The target is a nucleotidyltransferase from the PVC group.

Target sequence: MRSDSISYIFDVAGNQLPHAGVDFLMIGGHAVNYYGFSRATIDVDFIVAAEDMGTVRTVMKEAGFSNISQSENVVFFNKPGTPVRVDFLQVDADTIRALLSDAHAVEYGGSTIKVPSLNDLISMKLFALKNGTAERWEKDFPDIAHLAAENNLDPEQDLKPLCERFADEGIYSKLAARIKELDHD

Starting minibinder: MESLLEIYKEAKKNGDSVEEIIEAAKEYINEFPEDYDDDGDDDDEYDYRRDRDSLFLAAMILLFQAAR

Predicted complex (target, then binder):
């Protein structure tokens, strides 16, 4: 079933990748779900250092996954008979190290997986919203607003400084208004 | 062909500003056709829009770090 497939992915990632010496973080919908915004998500998304991708391929193959396609920056896996895709976004080692410095360790059954800090997750989404296409307004904008509301962030104190650094005043104003709407339920 | 990571590393080596690196990354990503999953090849197992989204996310993570 879908939950069994995701549980197996978390078991492989949380045990076999660290055993092989791979540092990684979970991002995307599952990181958003961890911070309290439960929304549908199809795939499991990880980031890794490009230097570790060879090891990742070996671990995933031994765990029964097939590499189903790749670009030069993203590698995709699935396991036959499972509907869930696993994505590994390649970044440089300095980026992984920086995100890991404030990361939160999350337990999924007998496994531990790290996610970015809430501030880093929101900051990455703000940066993507500012610099991306209109489609990011359908994806990252609601994620940020809900994450802020679910974690009781004060728009002026907690969100505005992040918007000043990674986005702009217009984005802040729209997020603050949306958070106020969510607080009214 | 260059990767997004190679573009990022070269720009940093050249001392480009964060804004210049963002623009270079956007130009690289925009080289991918939005609808180039053509209608005549239905046995393709892939949605290239998802690949482009993943590439964009990787670029934004790298550039967030540069702006941090």
């Amino acid at each position: 079933m879908r939950s069994d497939s995701i549980s197996y992915i978390f078991d492989v990632a949380g045990n076999q990748l660290p055993h092989a010496g791979v540092d990684f973080l979970m991002i995307g919908g599952h990181a958003v779900n961890y911070y309290g915004f439960s929304r549908a998500t199809i795939d499991v998304d990880f980031i890794v250092a490009a230097e570790d991708m060879g090891t990742v391929r070996t671990v995933m193959k031994e765990a029964g996954f097939s590499n189903i396609s790749q670009s030069e920056n993203v590698v995709f896996f699935n396991k036959p008979g499972t509907p869930v895709r696993v994505d590994f976004l390649q970044v440089d080692a300095d980026t992984i190290r920086a995100l890991l410095s404030d990361a939160h360790a999350v337990e999924y059954g007998g496994s531990t997986i790290k996610v970015p800090s809430l501030n880093d997750l929101i900051s990455m989404k703000l940066f993507a919203l500012k610099n991306g296409t209109a489609e990011r307004w359908e994806k990252d904008f609601p994620d940020i607003a809900h994450l802020a509301a679910e974690n009781n962030l004060d728009p002026e104190q907690d969100l505005k400084p992040l918007c000043e650094r990674f986005a702009d005043e217009g984005i802040y104003s729209k997020l603050a208004a949306r958070i106020k709407e969510l607080d009214h339920d | 062909m260059e990767s997004l990571l190679e573009i990022y590393k070269e720009a940093k080596k050249n001392g480009d500003s964060v804004e210049e690196i963002i623009e270079a990354a956007k130009e690289y990503i925009n080289e991918f056709p939005e609808d180039y999953d053509d209608d005549g090849d239905d046995d393709d197992e892939y949605d290239y829009r998802r690949d482009r989204d993943s590439l964009f996310l990787a670029a934004m993570i790298l550039l967030f770090q540069a702006a941090r």

Every structure and binding effect described here is predicted, and none has been measured.

## Design 1: Tyr28 and Tyr46

Let's talk about swapping the binder's Tyr28 to Glu and Tyr46 to Trp. Tyr28, in helix 2, grazes the target's Asn73, and Tyr46, in a loop, rests on its Ser69. The pair is predicted to hurt binding, so the starting design remains the baseline. Neither new residue keeps a steady contact, which may explain the decline, though their effects cannot be separated.

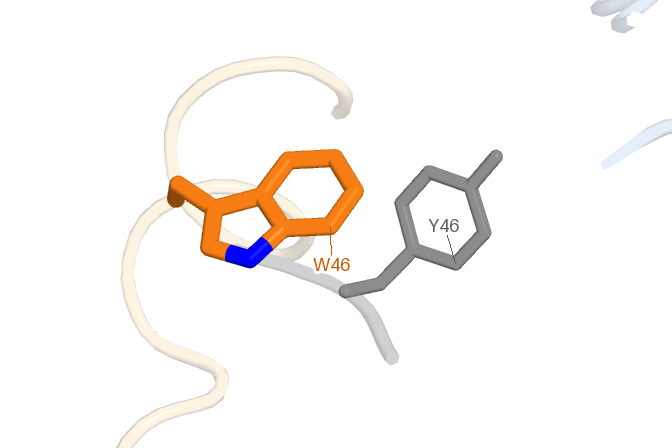
Tyr46 to Trp, with the old binder overlaid on the new pose; close-ups show old side chains in gray, new ones in orange and target residues in blue, though none is near enough here. In every panel, a dashed line is a polar contact in that particular model; the description keeps to bonds found in a majority of the models.

## Design 2: Ile22

Ile22, in helix 2, lies against the target's Phe127 and Asn131. In this binder, Ile22 to Leu boosts predicted binding and becomes the baseline. Leucine retains only Asn131, so the contacts do not explain the gain. Its greater preference for helices may contribute.

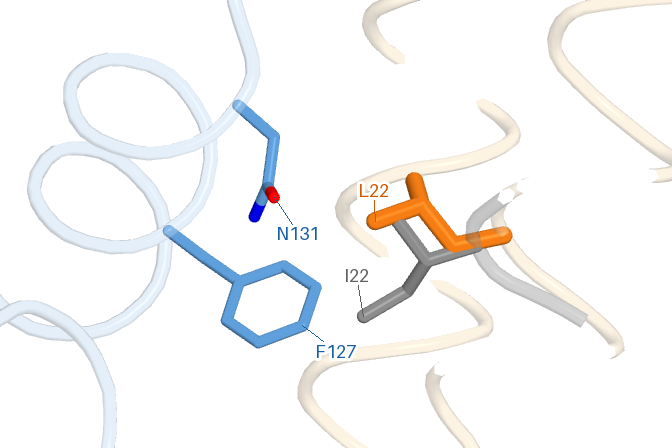
Ile22 to Leu beside the target's Phe127 and Asn131.

## Design 3: Tyr46, Ile61 and Gln65

The swaps are Tyr46 to Pro, Ile61 to Glu and Gln65 to His. Tyr46 meets the target's Ser69 and Gln70, hydrogen bonding to the latter's backbone. In helix 3, Ile61 nestles against the target's Ile47, Val91 and Met124, and Gln65 against its Thr95 and Ala98.

Predicted binding by this variant trails the baseline by far, and it is dropped. The binder has no reliable modelled placement. Burying glutamate's charge in a hydrophobic patch is a likely cause, but the other swaps may share the blame.

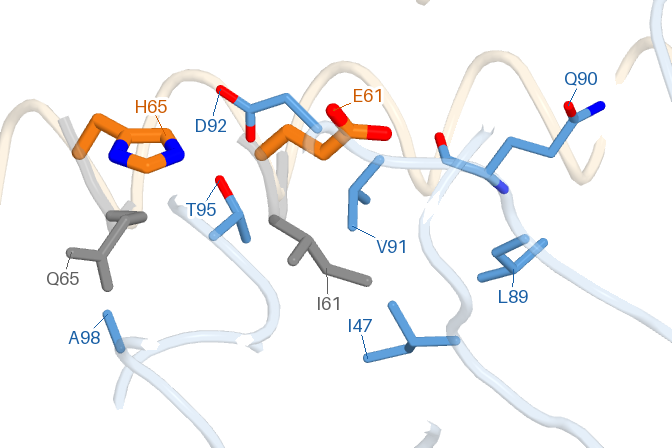
Ile61 to Glu and Gln65 to His, overlaid on the earlier pose near the target's Ile47, Val91, Thr95 and Ala98.

## Design 4: Arg50 and Ala58

This design swaps Arg50 to Tyr and Ala58 to Gln. Arg50, in the loop before helix 3, forms a salt bridge with the target's Asp43 but presses against its like-charged Arg85. Ala58, in helix 3, hardly reaches the target's Leu89 and Gln90.

Predicted engagement of the target intensifies, and both swaps join the baseline. Gln58 hydrogen bonds to the backbones of the target's Asn73 and Gln90 and contacts Val74. Tyr50 only brushes the target's Gln70, while the binder's Asp51 now pairs with Arg85. New hydrogen bonds and relief of repulsion could each contribute. The gain comes even though the binder's Tyr46 loses its contacts.

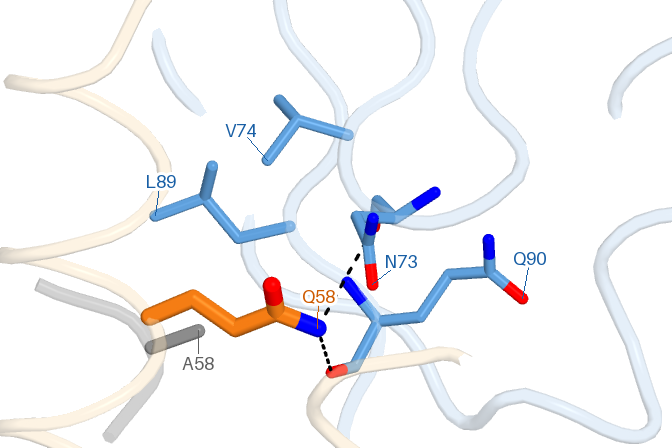
Ala58 to Gln among the target's Asn73, Val74, Leu89 and Gln90.

## Design 5: Asp51

Asp51 opens helix 3, touching the target's Phe76 and forming that salt bridge with Arg85. So, the Asp51 to Leu variant versus the baseline: they are predicted to bind about the same, and Asp stays. Leu51 meets the target's Ser71, and the binder's Tyr50 settles on Arg85. This packing may offset the lost salt bridge.

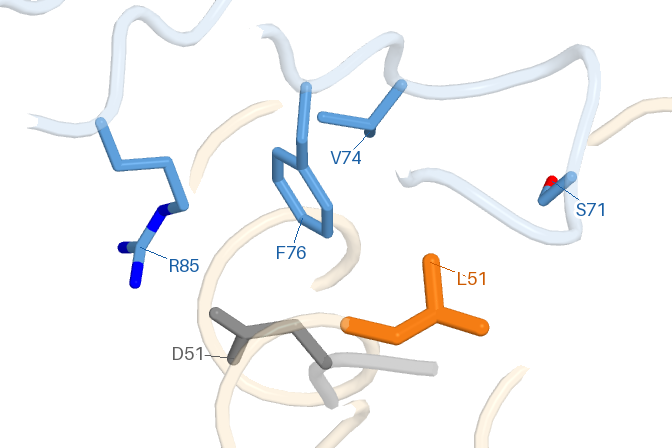
Asp51 to Leu near the target's Ser71, Val74, Phe76 and Arg85.

## Design 6: Ser3, Phe64 and Gln65

Next come Ser3 to Thr, Phe64 to Tyr and Gln65 to Val. Ser3, near the N-terminus, skims the target's Asn73. In helix 3, Phe64 sits among the target's Asp120, Ser123, Met124, Phe127 and Phe166, while Gln65 touches its Thr95 and Ala98.

Together the swaps help predicted binding and form the new baseline. Tyr64 preserves the ring's packing and adds a hydrogen bond to the target's Asp120. Val65 contacts the target's Thr95 and Leu99, and Thr3 its Glu72. The binder's Leu62 and Arg68 also gain contacts with the target's Thr95 and Ala98, respectively. A hydroxyl suits a partly acidic pocket, and valine suits a leucine neighbor, but no swap earns the credit alone.

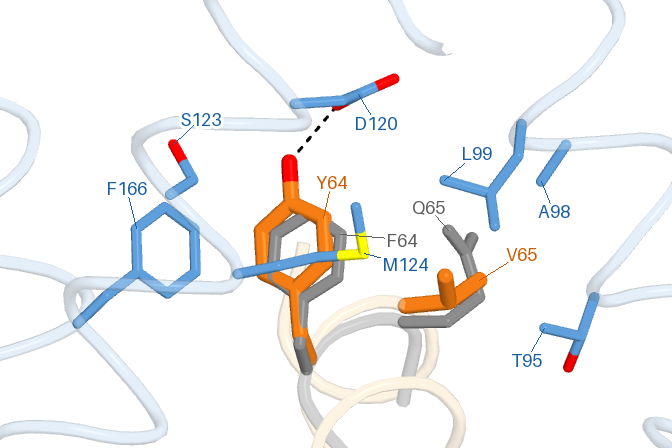
Phe64 to Tyr and Gln65 to Val, with the target's Thr95, Leu99, Asp120, Met124 and Phe166.

## Design 7: Leu5, Lys26 and Val65

The swaps are Leu5 to Tyr, Lys26 to Asn and Val65 to Asn. Leu5, in helix 1, covers the target's Val91 and Asp92. Lys26, in helix 2, hydrogen bonds to the backbone of its Asn131, and Val65 touches its Thr95 and Leu99.

In this binder, the combination reduces predicted binding and is discarded. Tyr5 adds contact with the target's Ala50, but the shorter Asn26 loses the backbone bond. Asn65 hydrogen bonds to Thr95 and gives up Leu99. These losses plausibly outweigh the additions.

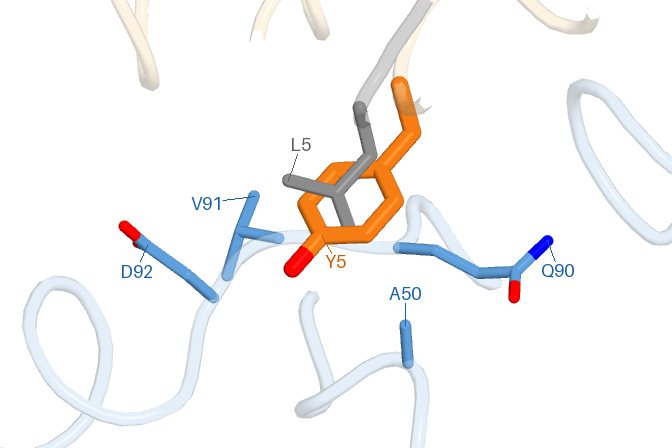
Leu5 to Tyr beside the target's Ala50, Gln90, Val91 and Asp92.

## Design 8: Asp47

Asp47, in a binder loop, just reaches the target's Gln70. Predicted binding by the Asp47 to Glu variant resembles that of the baseline, which stands. The longer acid still only grazes Gln70, apparently finding no better partner.

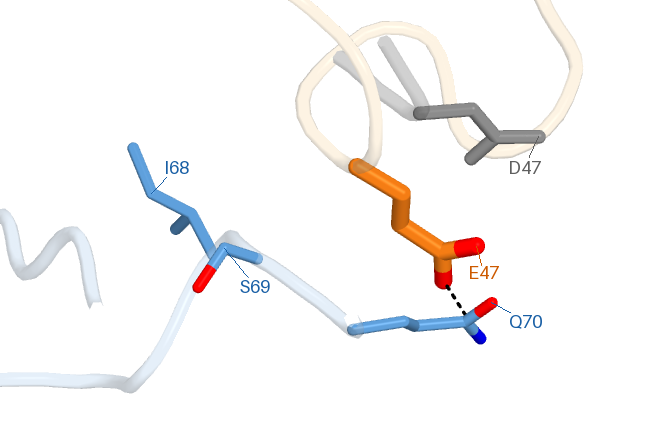
Asp47 to Glu near the target's Ile68, Ser69 and Gln70.

## Design 9: Lys9

Lys9, in helix 1, has no lasting target contact. With Lys9 to Leu, predicted engagement persists essentially unchanged, and Lys stays. Leucine touches the target's Asp92, but an acidic residue probably offers little to a hydrophobic side chain.

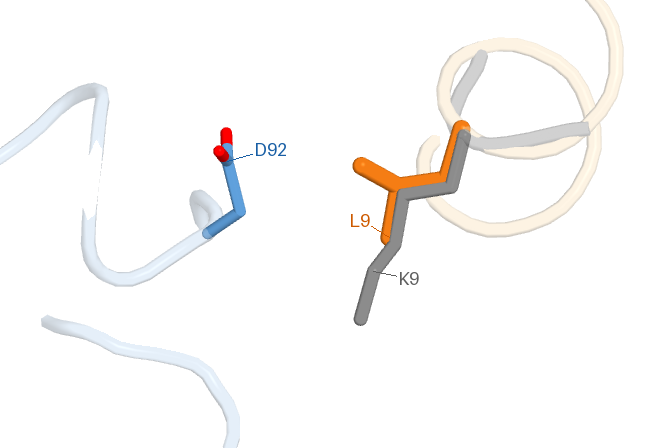
Lys9 to Leu next to the target's Asp92.

## Design 10: Asp51

In the current baseline, Asp51 only skims the target's Ser71 and Phe76. So, Asp51 to Leu against this baseline: predicted binding is again about the same, and the swap is not kept. Leucine packs against both residues, suggesting that extra packing here is worth little.

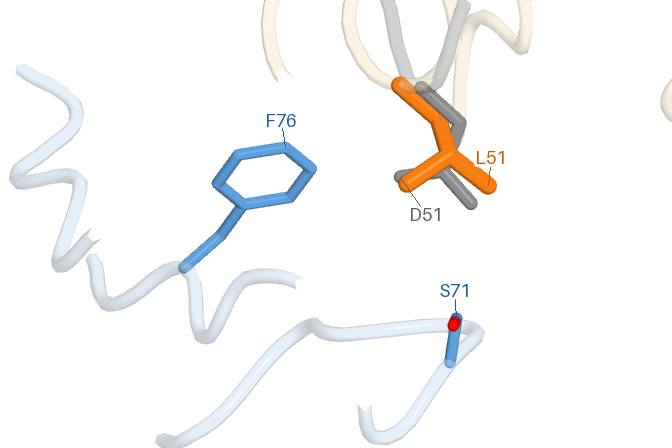
Asp51 to Leu with the target's Ser71 and Phe76.

## Design 11: Glu19 and Leu57

Consider Glu19 to Asp and Leu57 to Val. Glu19, in helix 2, has no steady target partner, while Leu57, in helix 3, touches the target's Ile27 and Leu89. The pair leaves predicted binding about level and is set aside. Asp19 finds no partner either. Val57 keeps Leu89 but loses Ile27, so a smaller hydrophobic residue seems tolerable.

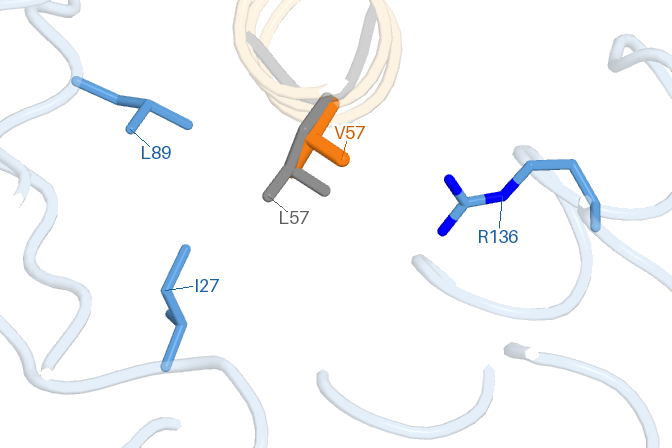
Leu57 to Val near the target's Ile27, Leu89 and Arg136.

## Design 12: Leu4, Asp51 and Leu55

This design swaps Leu4 to Asn, Asp51 to Glu and Leu55 to Arg. Leu4, in helix 1, makes a backbone hydrogen bond with the target's Asn73, and Leu55, in helix 3, leans on the same residue. Asp51 brushes the target's Ser71 and Phe76.

In this binder, the trio sharply reduces predicted binding and is rejected. Glu51 hydrogen bonds to Ser71, but Asn4 and Arg55 scarcely touch Asn73, and the binder's Ser54 loses Phe76. A loosened hold around Asn73 is a plausible cause, though no swap is isolated.

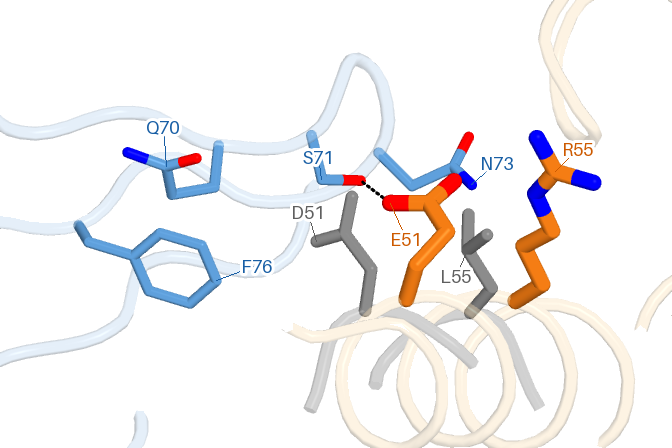
Asp51 to Glu and Leu55 to Arg, with the target's Gln70, Ser71, Asn73 and Phe76.

## Design 13: Gly40

Gly40 lies in a binder loop with no steady target contact. Predicted binding by the Gly40 to His variant is close to that of the baseline, so Gly stays. Histidine also finds no partner, probably being too far away.

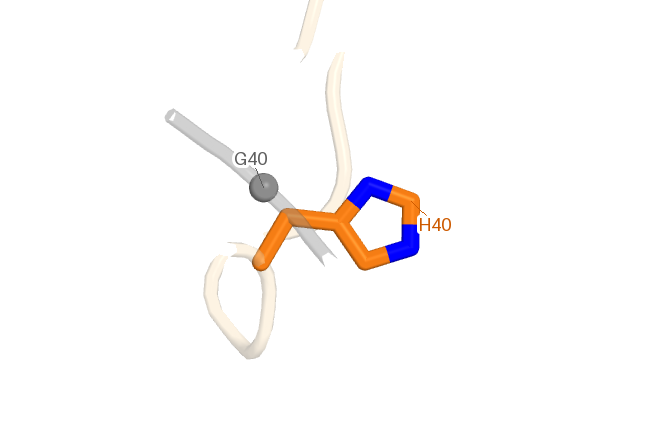
Gly40 to His, with no target residue near enough to show.

## Design 14: Phe56

Phe56, in helix 3, spreads across the target's Ala128, Asn131, Gly132 and Arg136. With Phe56 to Leu, predicted engagement holds steady, and the baseline is retained. Leucine contacts the target's Gly132 and Thr133 instead, suggesting that a ring is optional here.

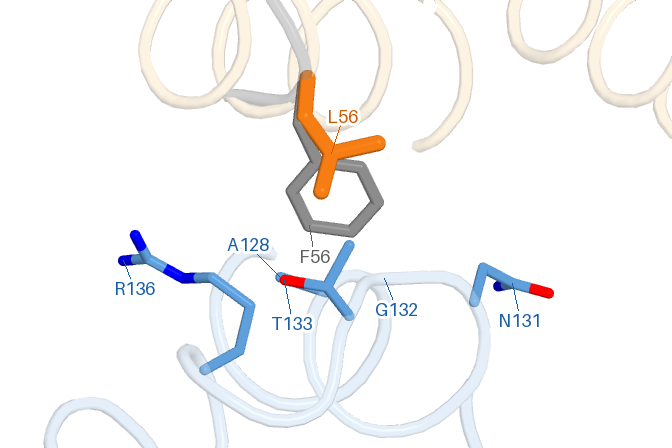
Phe56 to Leu among the target's Ala128, Asn131, Gly132, Thr133 and Arg136.

## Design 15: Pro33 and Met60

The swaps are Pro33 to Met and Met60 to Leu. Pro33, in a loop, has no stable target contact. Met60, in helix 3, rests on the target's Phe127, Ala128 and Asn131. So, this variant versus the baseline: it is predicted to bind more weakly and is dropped.

Met33 finds no partner, and Leu60 keeps the same neighbors. However, the binder's Phe56 loses Ala128 and Asn131, and its Tyr28 loses Asn73. Branched leucine may disturb the local fit, or removing proline may loosen the loop.

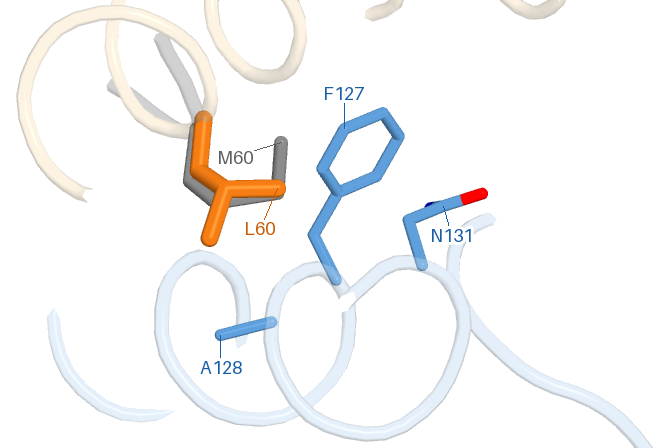
Met60 to Leu against the target's Phe127, Ala128 and Asn131.

## Design 16: Phe32 and Gly40

Let's talk about Phe32 to Tyr with Gly40 to His, both in binder loops. Phe32 grazes the target's Ser71 and Asn73, while Gly40 has no steady partner. The pair makes little difference to predicted binding and is not kept. Tyr32 only brushes Ser71 and His40 stays unengaged, so both positions appear peripheral.

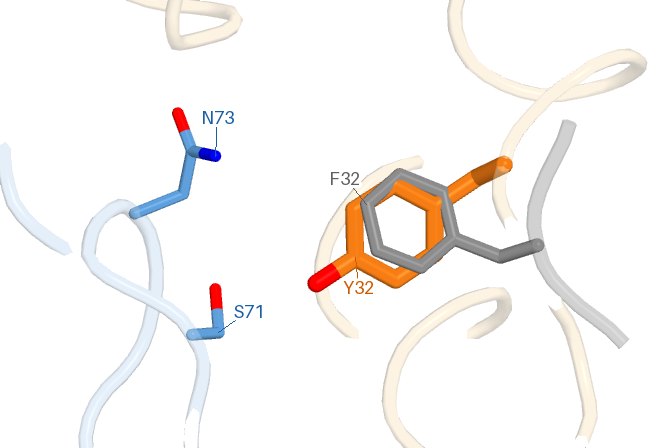
Phe32 to Tyr near the target's Ser71 and Asn73.

## What the target wants

The best is design 6, predicted to bind far better than the start, with a confidently modelled interface. It carries Ser3 to Thr, Ile22 to Leu, Arg50 to Tyr, Ala58 to Gln, Phe64 to Tyr and Gln65 to Val.

Final minibinder: METLLEIYKEAKKNGDSVEEILEAAKEYINEFPEDYDDDGDDDDEYDYRYDRDSLFLQAMILLYVAAR

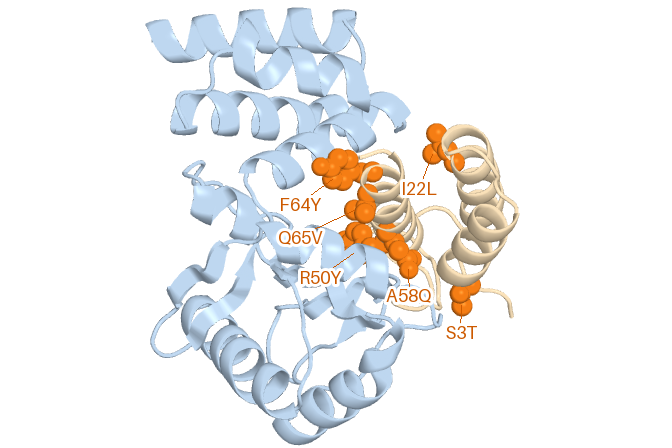
The final complex, with the target in pale blue, the binder in pale orange and the changed side chains as orange spheres.

The predictions favor an interface carried by binder helix 3, with hydrophobic Met60, Ile61 and Val65 against the target's Phe127, Ile47, Met124 and Leu99. Binder positions 56 and 57 tolerate smaller hydrophobic residues. Polar groups fit where they have partners: the binder's Gln58 with the target's Gln90 backbone, Tyr64 with Asp120, and Lys26 with the Asn131 backbone. The favored binder also has Leu22 on Asn131, Leu4 and Leu55 at Asn73, and uncharged Tyr50 beside Arg85.

The predictions argue against charge at binder positions 55 and 61 and against asparagine at 4, 26 and 65, although all that evidence comes from combined swaps. The swaps tried at binder positions 9, 32, 40 and 47, and leucine at 51, offer no clear predicted gain.